How do you grip a protein surface where acidic side chains sit right beside aromatic and greasy ones? A binder has to cover the nonpolar parts without leaving nearby charges stripped of water and unpartnered. That is the problem posed by this site on a DUF2283 domain-containing protein from Bacillus badius, and our binder is an antibody Fv.

The target: MKKTSQITYDSFAEMGYFYLLSPLADDILSTEELDHNDEIMLDIGRQVPIIGIEFEGETAKKIAPFSGKNKIFKEIVLNSGETIFSFRLSDLPSKQSVKHKNIDSVVFHFADNNYQEFSGIDIIDIKLYLKEYLIQQNNDNTYI

The starting design: VH: QVQLQQSGPELEKPGASVKISCKASGYTFRSYYMNWVKQSHGKSLEWIGLIVTSSGKASYNQKFRGKATLTVDKSSSTAYMDLLSLTSEDSAVYFCARRDIFFEVRVYWGSGTPVTVSS VL: DIELTQSPAIMSASPGEKVTMTCSASSSISEIHWYQQKSGTSPKRWIYDISGHLSGVPGRFSGSGSGNSYSLTISSVEAEDDATYYCQQESPLHDTFGSGTKVEIK

Here is the predicted structure of the unmutated complex.
Amino acid sequence: MKKTSQITYDSFAEMGYFYLLSPLADDILSTEELDHNDEIMLDIGRQVPIIGIEFEGETAKKIAPFSGKNKIFKEIVLNSGETIFSFRLSDLPSKQSVKHKNIDSVVFHFADNNYQEFSGIDIIDIKLYLKEYLIQQNNDNTYI
Amino acid sequence: QVQLQQSGPELEKPGASVKISCKASGYTFRSYYMNWVKQSHGKSLEWIGLIVTSSGKASYNQKFRGKATLTVDKSSSTAYMDLLSLTSEDSAVYFCARRDIFFEVRVYWGSGTPVTVSS
Amino acid sequence: DIELTQSPAIMSASPGEKVTMTCSASSSISEIHWYQQKSGTSPKRWIYDISGHLSGVPGRFSGSGSGNSYSLTISSVEAEDDATYYCQQESPLHDTFGSGTKVEIK
Repeated sequence: MKKTSQITYDSFAEMGYFYLLSPLADDILSTEELDHNDEIMLDIGRQVPIIGIEFEGETAKKIAPFSGKNKIFKEIVLNSGETIFSFRLSDLPSKQSVKHKNIDSVVFHFADNNYQEFSGIDIIDIKLYLKEYLIQQNNDNTYI
Repeated sequence: QVQLQQSGPELEKPGASVKISCKASGYTFRSYYMNWVKQSHGKSLEWIGLIVTSSGKASYNQKFRGKATLTVDKSSSTAYMDLLSLTSEDSAVYFCARRDIFFEVRVYWGSGTPVTVSS
Repeated sequence: DIELTQSPAIMSASPGEKVTMTCSASSSISEIHWYQQKSGTSPKRWIYDISGHLSGVPGRFSGSGSGNSYSLTISSVEAEDDATYYCQQESPLHDTFGSGTKVEIK
């Protein structure tokens, strides 16, 4: 069985994919463009709001260096005490963010005011997603 | 849920050309590989080539270079295969088969287009 | 190019029998897929990546193998298994199908 990394890039197609859920664990109901950036497509799931994100164009090139990586989200406790799962491409601060109009649980961040410099993803409703898929855990690096 | 509708049977004379269509419906990623496969007389399957639907880039089996040309029309979600300079050896059923780039275990097949080349 | 040779080309079986068909690659490969095609229909991917089942594939089907030798086994055939089975090697920009094994259930 081929192992599918959480981030993949197809150089022939010049497209990237970012899995938020293990492949085949849910059905894709529809695919929709993210508001403000048509290089980002959202795969809408039955059991989770977003199964994964399809990238094309210049945005795909930004994620291509991450191809082959897994468990790249970090657990962050906000000032409110709430916990989120957060991924960032760089240390650049977020200047804009957007959500799908019907999905509050996942937020897309951009390092510019024009939604062109995709910089990260926050999962707000962490109960909908599997921490062990998204975040490096101690048992993944068995010491004994 | 993904369905591939292929154009109907073709009866052609030697030396003619034919254009076969394959229209996708149901949910879609914008980008997938559309494969084309030839099957002569219900026998073995021969891979002709594939095309990336987002870019129109194609890759061909060397045996079919110069025989088959693959194109896509993204606005209608339709892939095409042109077969050139038909001979009786081109008589077969031609299938389109969609493989999503990022969900590669599933393959969706069209119903097939019979092509008969009469002498 | 990789060539995939399947054997036997044709076989008969009675309901309840165990059948095994093979797919031999001309050089070592790391994975193959299996397709089922019933008469007058399109092929369907049946087994993926040597042994994985697609949705709806009965448990009586099993795939195995490595290197240049692969097998598909039906532990106890049923009438609905009457079909031709193809192995496939899939590479990034090229596919190869095997010669096929026709399984006839009497």

Positions are numbered sequentially along each chain, with no antibody numbering scheme. Every structure and every change in binding here is a computed prediction, unchecked by experiment. Each round makes one mutation in the current lead, which at first is the starting design.

## Round 1: Heavy-chain 102

Q: What does F to R at position 102, in heavy-chain CDR-H3, do?

A: The design ranks lower. The phenylalanine lies against target D10, M15, G16 and Y17. Arginine keeps the Y17 contact and a backbone hydrogen bond to target Y19, and adds a salt bridge to target D43, but loses the rest. The new charge pair apparently cannot replace a well-seated ring.

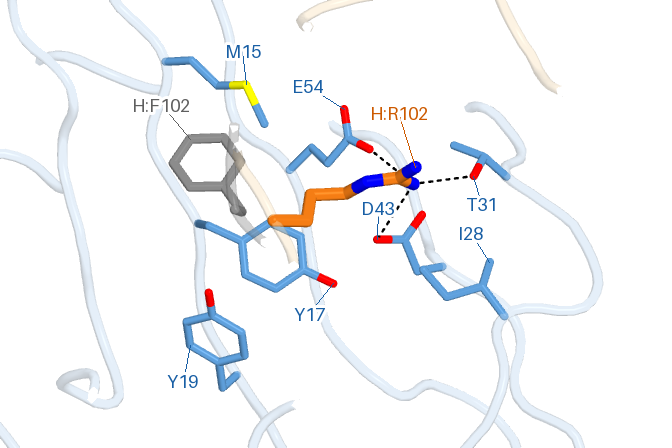
Heavy-chain F to R at position 102, with the old side chain gray, the new one orange, and target residues including M15, Y17, Y19 and D43 blue. Here and below, any dashes link polar atoms that lie close in one sampled model; the text follows the consensus of the predictions, so the two can differ.

## Round 2: Heavy-chain 33

Q: How does Y to P at position 33, in heavy-chain CDR-H1, fare?

A: Predicted affinity is far lower. The tyrosine hydrogen-bonds to target D10 and rests against target F12. Proline has neither the hydroxyl nor the reach, and it constrains the backbone. The variant yields no reliable pose, so its contacts are unknown.

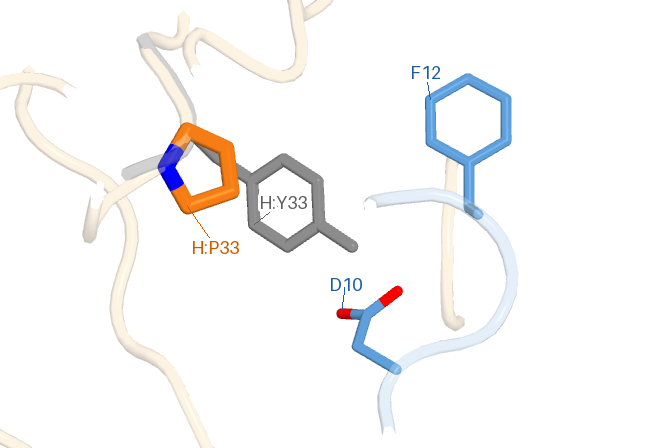
Heavy-chain Y to P at position 33, laid onto the earlier design's pose, with target D10 and F12.

## Round 3: Heavy-chain 33 again

Q: And Y to R at position 33 of the heavy chain?

A: Computed binding goes down sharply, again without a trustworthy pose. Arginine could in principle pair with target D10. Taken together, the two substitutions suggest that this spot favors tyrosine's rigid ring and precisely placed hydroxyl.

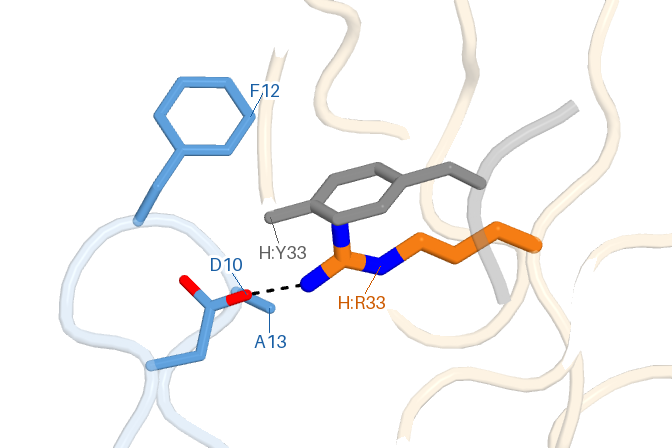
Heavy-chain Y to R at position 33, with target D10, F12 and A13.

## Round 4: Heavy-chain 107

Q: What follows from V to D at position 107, in heavy-chain CDR-H3?

A: The variant ranks far lower. The valine has no consistent contact with the target and the variant cannot be placed with confidence, so contacts offer no explanation. Perhaps a charge here disturbs the base of the loop.

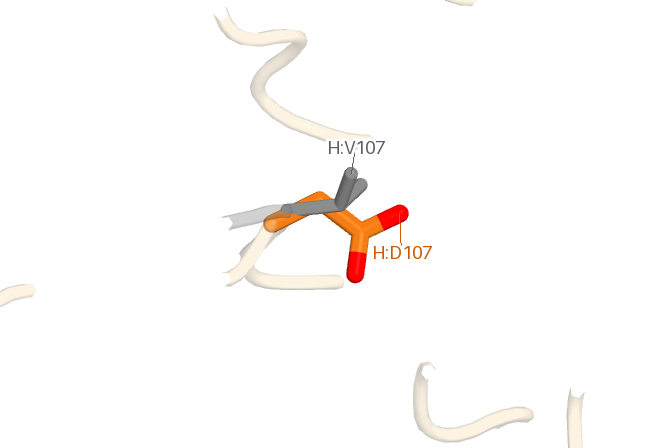
Heavy-chain V to D at position 107, laid onto the earlier design's pose, with no target residue near enough to draw.

## Round 5: Heavy-chain 55

Q: What about S to N at position 55, in heavy-chain CDR-H2?

A: Predicted affinity is higher, and this becomes the current lead. Serine makes no lasting contact, whereas asparagine hydrogen-bonds to the backbone of target F12 and A13 and to target E14. Heavy-chain S54 also gains a bond to the A13 backbone, while heavy-chain K57 loses its bond to the F12 backbone. The longer amide, both donor and acceptor, seems well matched to this target loop.

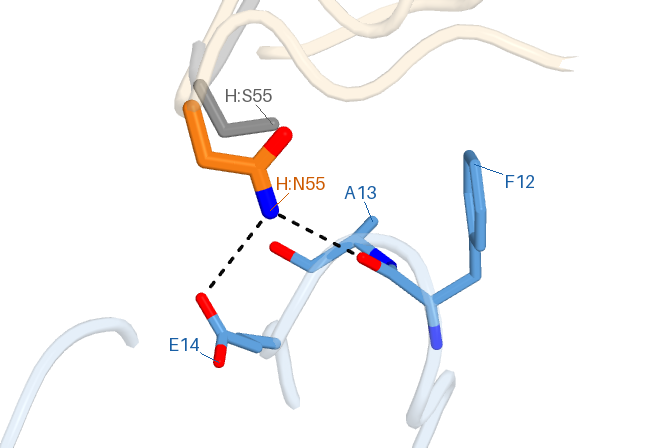
Heavy-chain S to N at position 55, with target F12, A13 and E14.

## Round 6: Heavy-chain 28

Q: Does T to N at position 28, in heavy-chain CDR-H1, change anything?

A: The ranking stays about level. Both side chains only graze target T31, so there is little to gain or lose. Threonine stays.

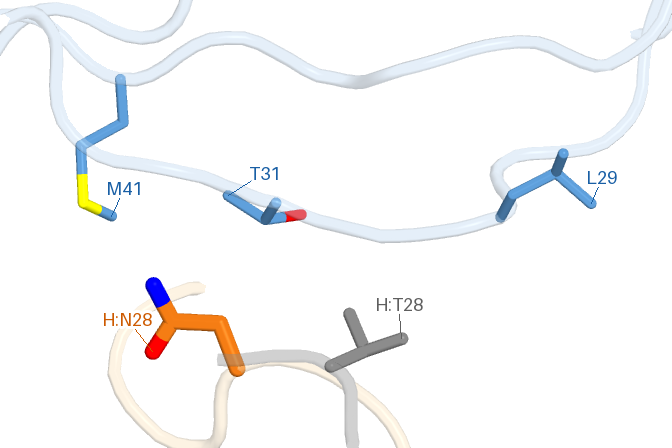
Heavy-chain T to N at position 28, with target L29, T31 and M41.

## Round 7: Heavy-chain 29

Q: What happens with F to S at position 29, in heavy-chain CDR-H1?

A: Computed binding goes up, and the serine is carried forward. In the current lead, the phenylalanine only brushes target T31. Serine settles against T31 and hydrogen-bonds to target E54, and heavy-chain K74 gains a salt bridge to target E56. Shedding the bulky ring may let the loop sit closer.

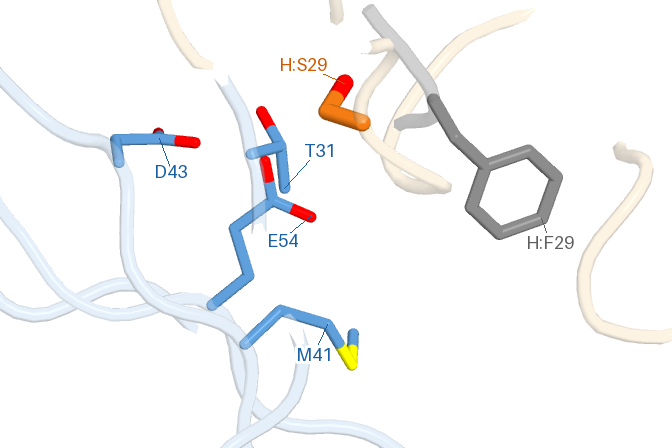
Heavy-chain F to S at position 29, with target T31, M41, D43 and E54.

## Round 8: Heavy-chain 30

Q: How does R to N at position 30, in heavy-chain CDR-H1, turn out?

A: Predicted affinity is about the same, so arginine remains. It forms salt bridges to target E33 and E56, bonds to the target D38 backbone and leans on target M41. Asparagine merely skims target M15, E54 and E56, and heavy-chain F102 loses touch with target D10. The contacts do not explain the tie, though exposed salt bridges often yield little once the cost of displacing water is paid.

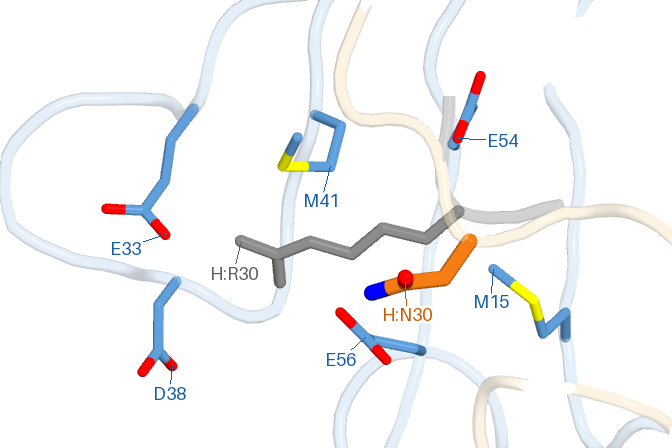
Heavy-chain R to N at position 30, with target M15, E33, D38, M41, E54 and E56.

## Round 9: Heavy-chain 28 again

Q: What if the mutation is T to E at position 28 of the heavy chain?

A: Computed binding hardly moves, and the mutation is dropped. Glutamate, like threonine and asparagine, makes only glancing contact with target T31, and its charge probably stays in solvent.

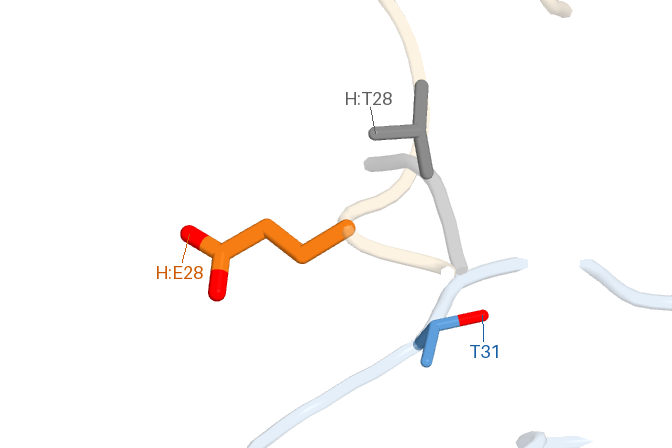
Heavy-chain T to E at position 28, with target T31.

## Round 10: Heavy-chain 103

Q: Where does F to W at position 103, in heavy-chain CDR-H3, land?

A: It ranks about even with the current lead, which stands. Phenylalanine nestles among target Y17, Y19, P23, I28 and I51. Tryptophan keeps these, reaches target S22 and D26, and hydrogen-bonds to Y17. The smaller ring may already supply most of the useful burial.

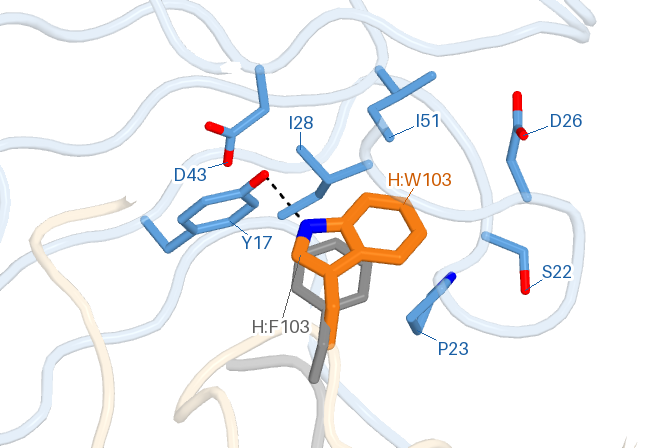
Heavy-chain F to W at position 103, with target Y17, S22, P23, D26, I28 and I51.

## Round 11: Light-chain 93

Q: What comes of L to F at position 93, in light-chain CDR-L3?

A: Predicted affinity is essentially unchanged. Either hydrophobic side chain rests against target F12, and ring-to-ring contact brings no evident advantage. Leucine is kept.

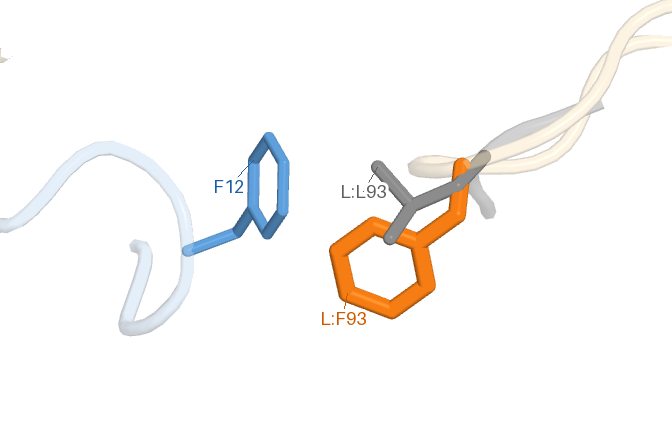
Light-chain L to F at position 93, with target F12.

## Round 12: Heavy-chain 31

Q: What is the effect of S to A at position 31, in heavy-chain CDR-H1?

A: The design ranks higher and takes over as the current lead. Serine touches target M15 and hydrogen-bonds to target E54. Alanine gives up that bond and fits against both residues. A methyl group plausibly suits the methionine better and is cheaper to bury than a hydroxyl.

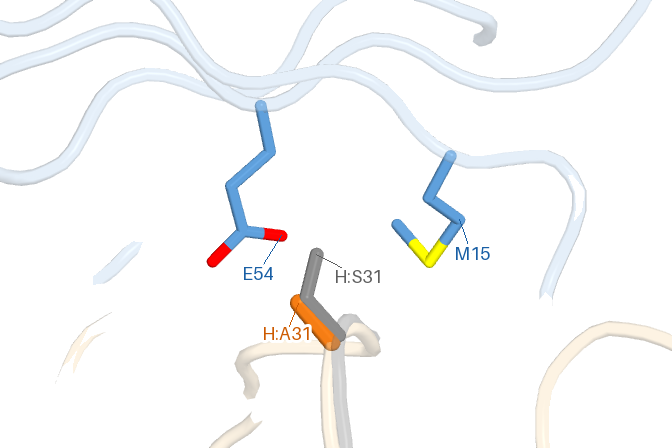
Heavy-chain S to A at position 31, with target M15 and E54.

## Round 13: Light-chain 31

Q: Does E to D at position 31, in light-chain CDR-L1, matter?

A: Computed binding holds steady. Glutamate forms a salt bridge with target K2, which the shorter aspartate does not maintain. That pairing appears to contribute little, though glutamate stays.

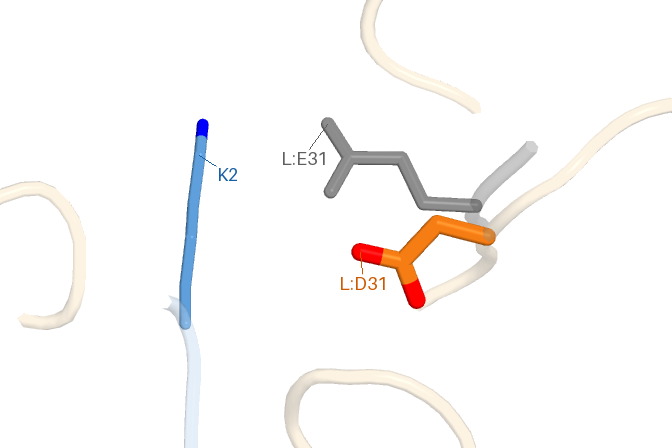
Light-chain E to D at position 31, with target K2.

## Round 14: Heavy-chain 105

Q: How about V to F at position 105, in heavy-chain CDR-H3?

A: The two rank about equally, and valine is retained. Both touch target L24, so the larger ring finds no new partner. Heavy-chain S54 picks up contacts with target A13 and M15, and light-chain Y48 with target M1, without visible benefit.

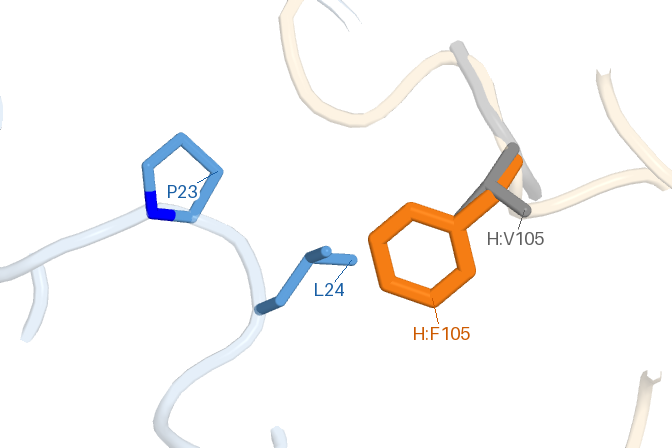
Heavy-chain V to F at position 105, with target P23 and L24.

## Round 15: Heavy-chain 103 again

Q: What does F to Y at position 103 of the heavy chain bring?

A: Predicted affinity stays much as it is, so phenylalanine remains. Tyrosine fills the same hydrophobic patch and adds a hydrogen bond to target Y17. As with tryptophan, the ring seems to do the work.

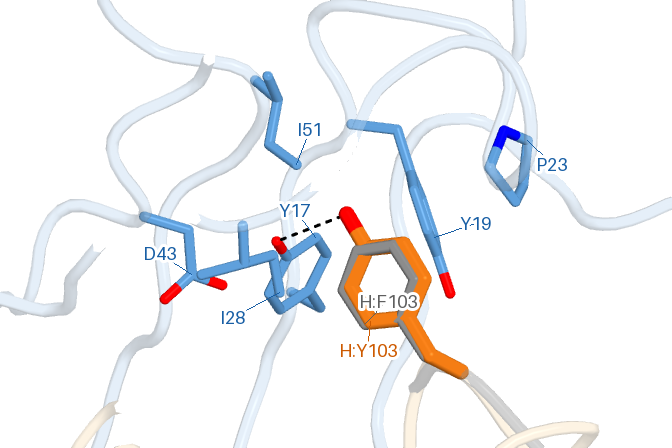
Heavy-chain F to Y at position 103, with target Y17, Y19, P23, I28 and I51.

## Round 16: Heavy-chain 29 again

Q: How does S to G at position 29 of the heavy chain compare?

A: It ranks about the same, and serine stays. Glycine loses the hydrogen bond to target E54 and most contact with target T31. Heavy-chain T28 loses its bond to the T31 backbone, while heavy-chain R30 gains contact with target E33. The gain in round 7 therefore probably owes more to removing phenylalanine than to adding a hydroxyl.

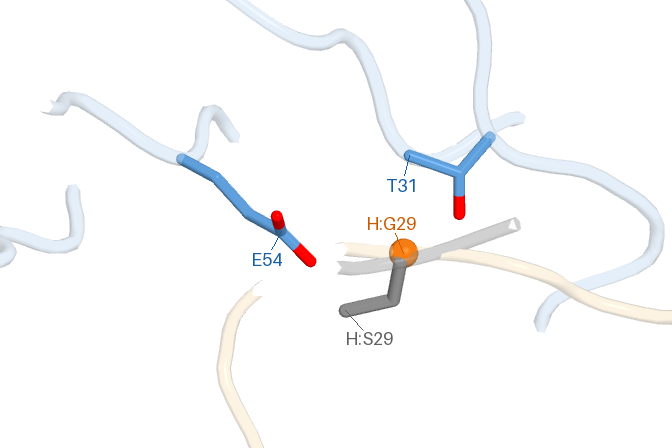
Heavy-chain S to G at position 29, with target T31 and E54.

## Round 17: Heavy-chain 102 again

Q: What about F to H at position 102 of the heavy chain?

A: Computed binding goes down steeply, and phenylalanine is kept. Histidine preserves the contact with target Y17 and the backbone bond to target Y19, but lets go of target T8, D10, M15 and G16. Elsewhere, heavy-chain Y33 gains contact with target F12 and light-chain Y48 with target M1, while heavy-chain T28 loses its bond to the target T31 backbone. Like arginine, this polar replacement seems a poor fit for a spot that suits a nonpolar ring.

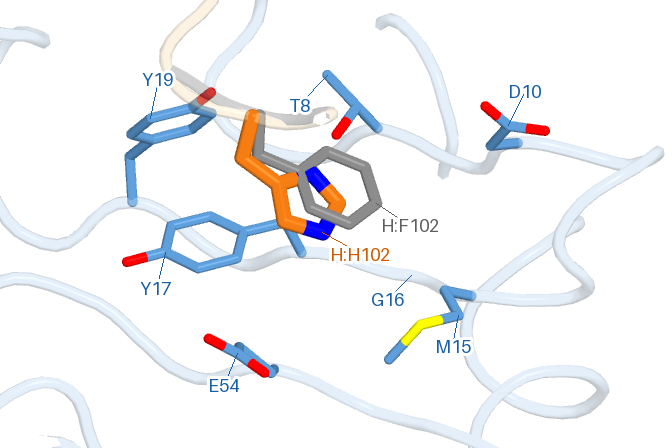
Heavy-chain F to H at position 102, with target T8, D10, M15, G16, Y17 and Y19.

## What this target wants

The best design is the lead from round 12, with three heavy-chain mutations: S to N at position 55, F to S at position 29 and S to A at position 31. It ranks far higher than the start, and its interface is predicted with confidence.

Its sequence: VH: QVQLQQSGPELEKPGASVKISCKASGYTSRAYYMNWVKQSHGKSLEWIGLIVTSNGKASYNQKFRGKATLTVDKSSSTAYMDLLSLTSEDSAVYFCARRDIFFEVRVYWGSGTPVTVSS VL: DIELTQSPAIMSASPGEKVTMTCSASSSISEIHWYQQKSGTSPKRWIYDISGHLSGVPGRFSGSGSGNSYSLTISSVEAEDDATYYCQQESPLHDTFGSGTKVEIK

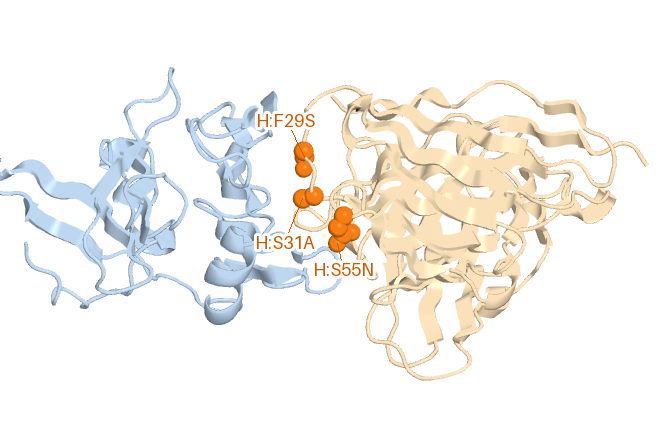
The whole final complex, with the target pale blue, the binder pale orange and the side chains that differ from the start as orange spheres.

The predictions favor an interface anchored by heavy-chain aromatics: F102 across the target strands around M15 and Y17, and Y33 bonded to target D10. Heavy-chain 103 covers the patch around target Y19 and I28, where F, W and Y do equally well. Around these anchors, they favor asparagine at heavy-chain 55 for the target loop from F12 to E14, a small residue at heavy-chain 29, and alanine at heavy-chain 31 against target M15.

Heavy-chain 28, 30 and 105 and light-chain 31 and 93 tolerate the substitutions tried. The predictions argue against polar replacements for heavy-chain F102, proline or arginine at heavy-chain 33, and aspartate at heavy-chain 107. Despite all the acids on this surface, the modelled binding appears to depend more on close fit than on salt bridges.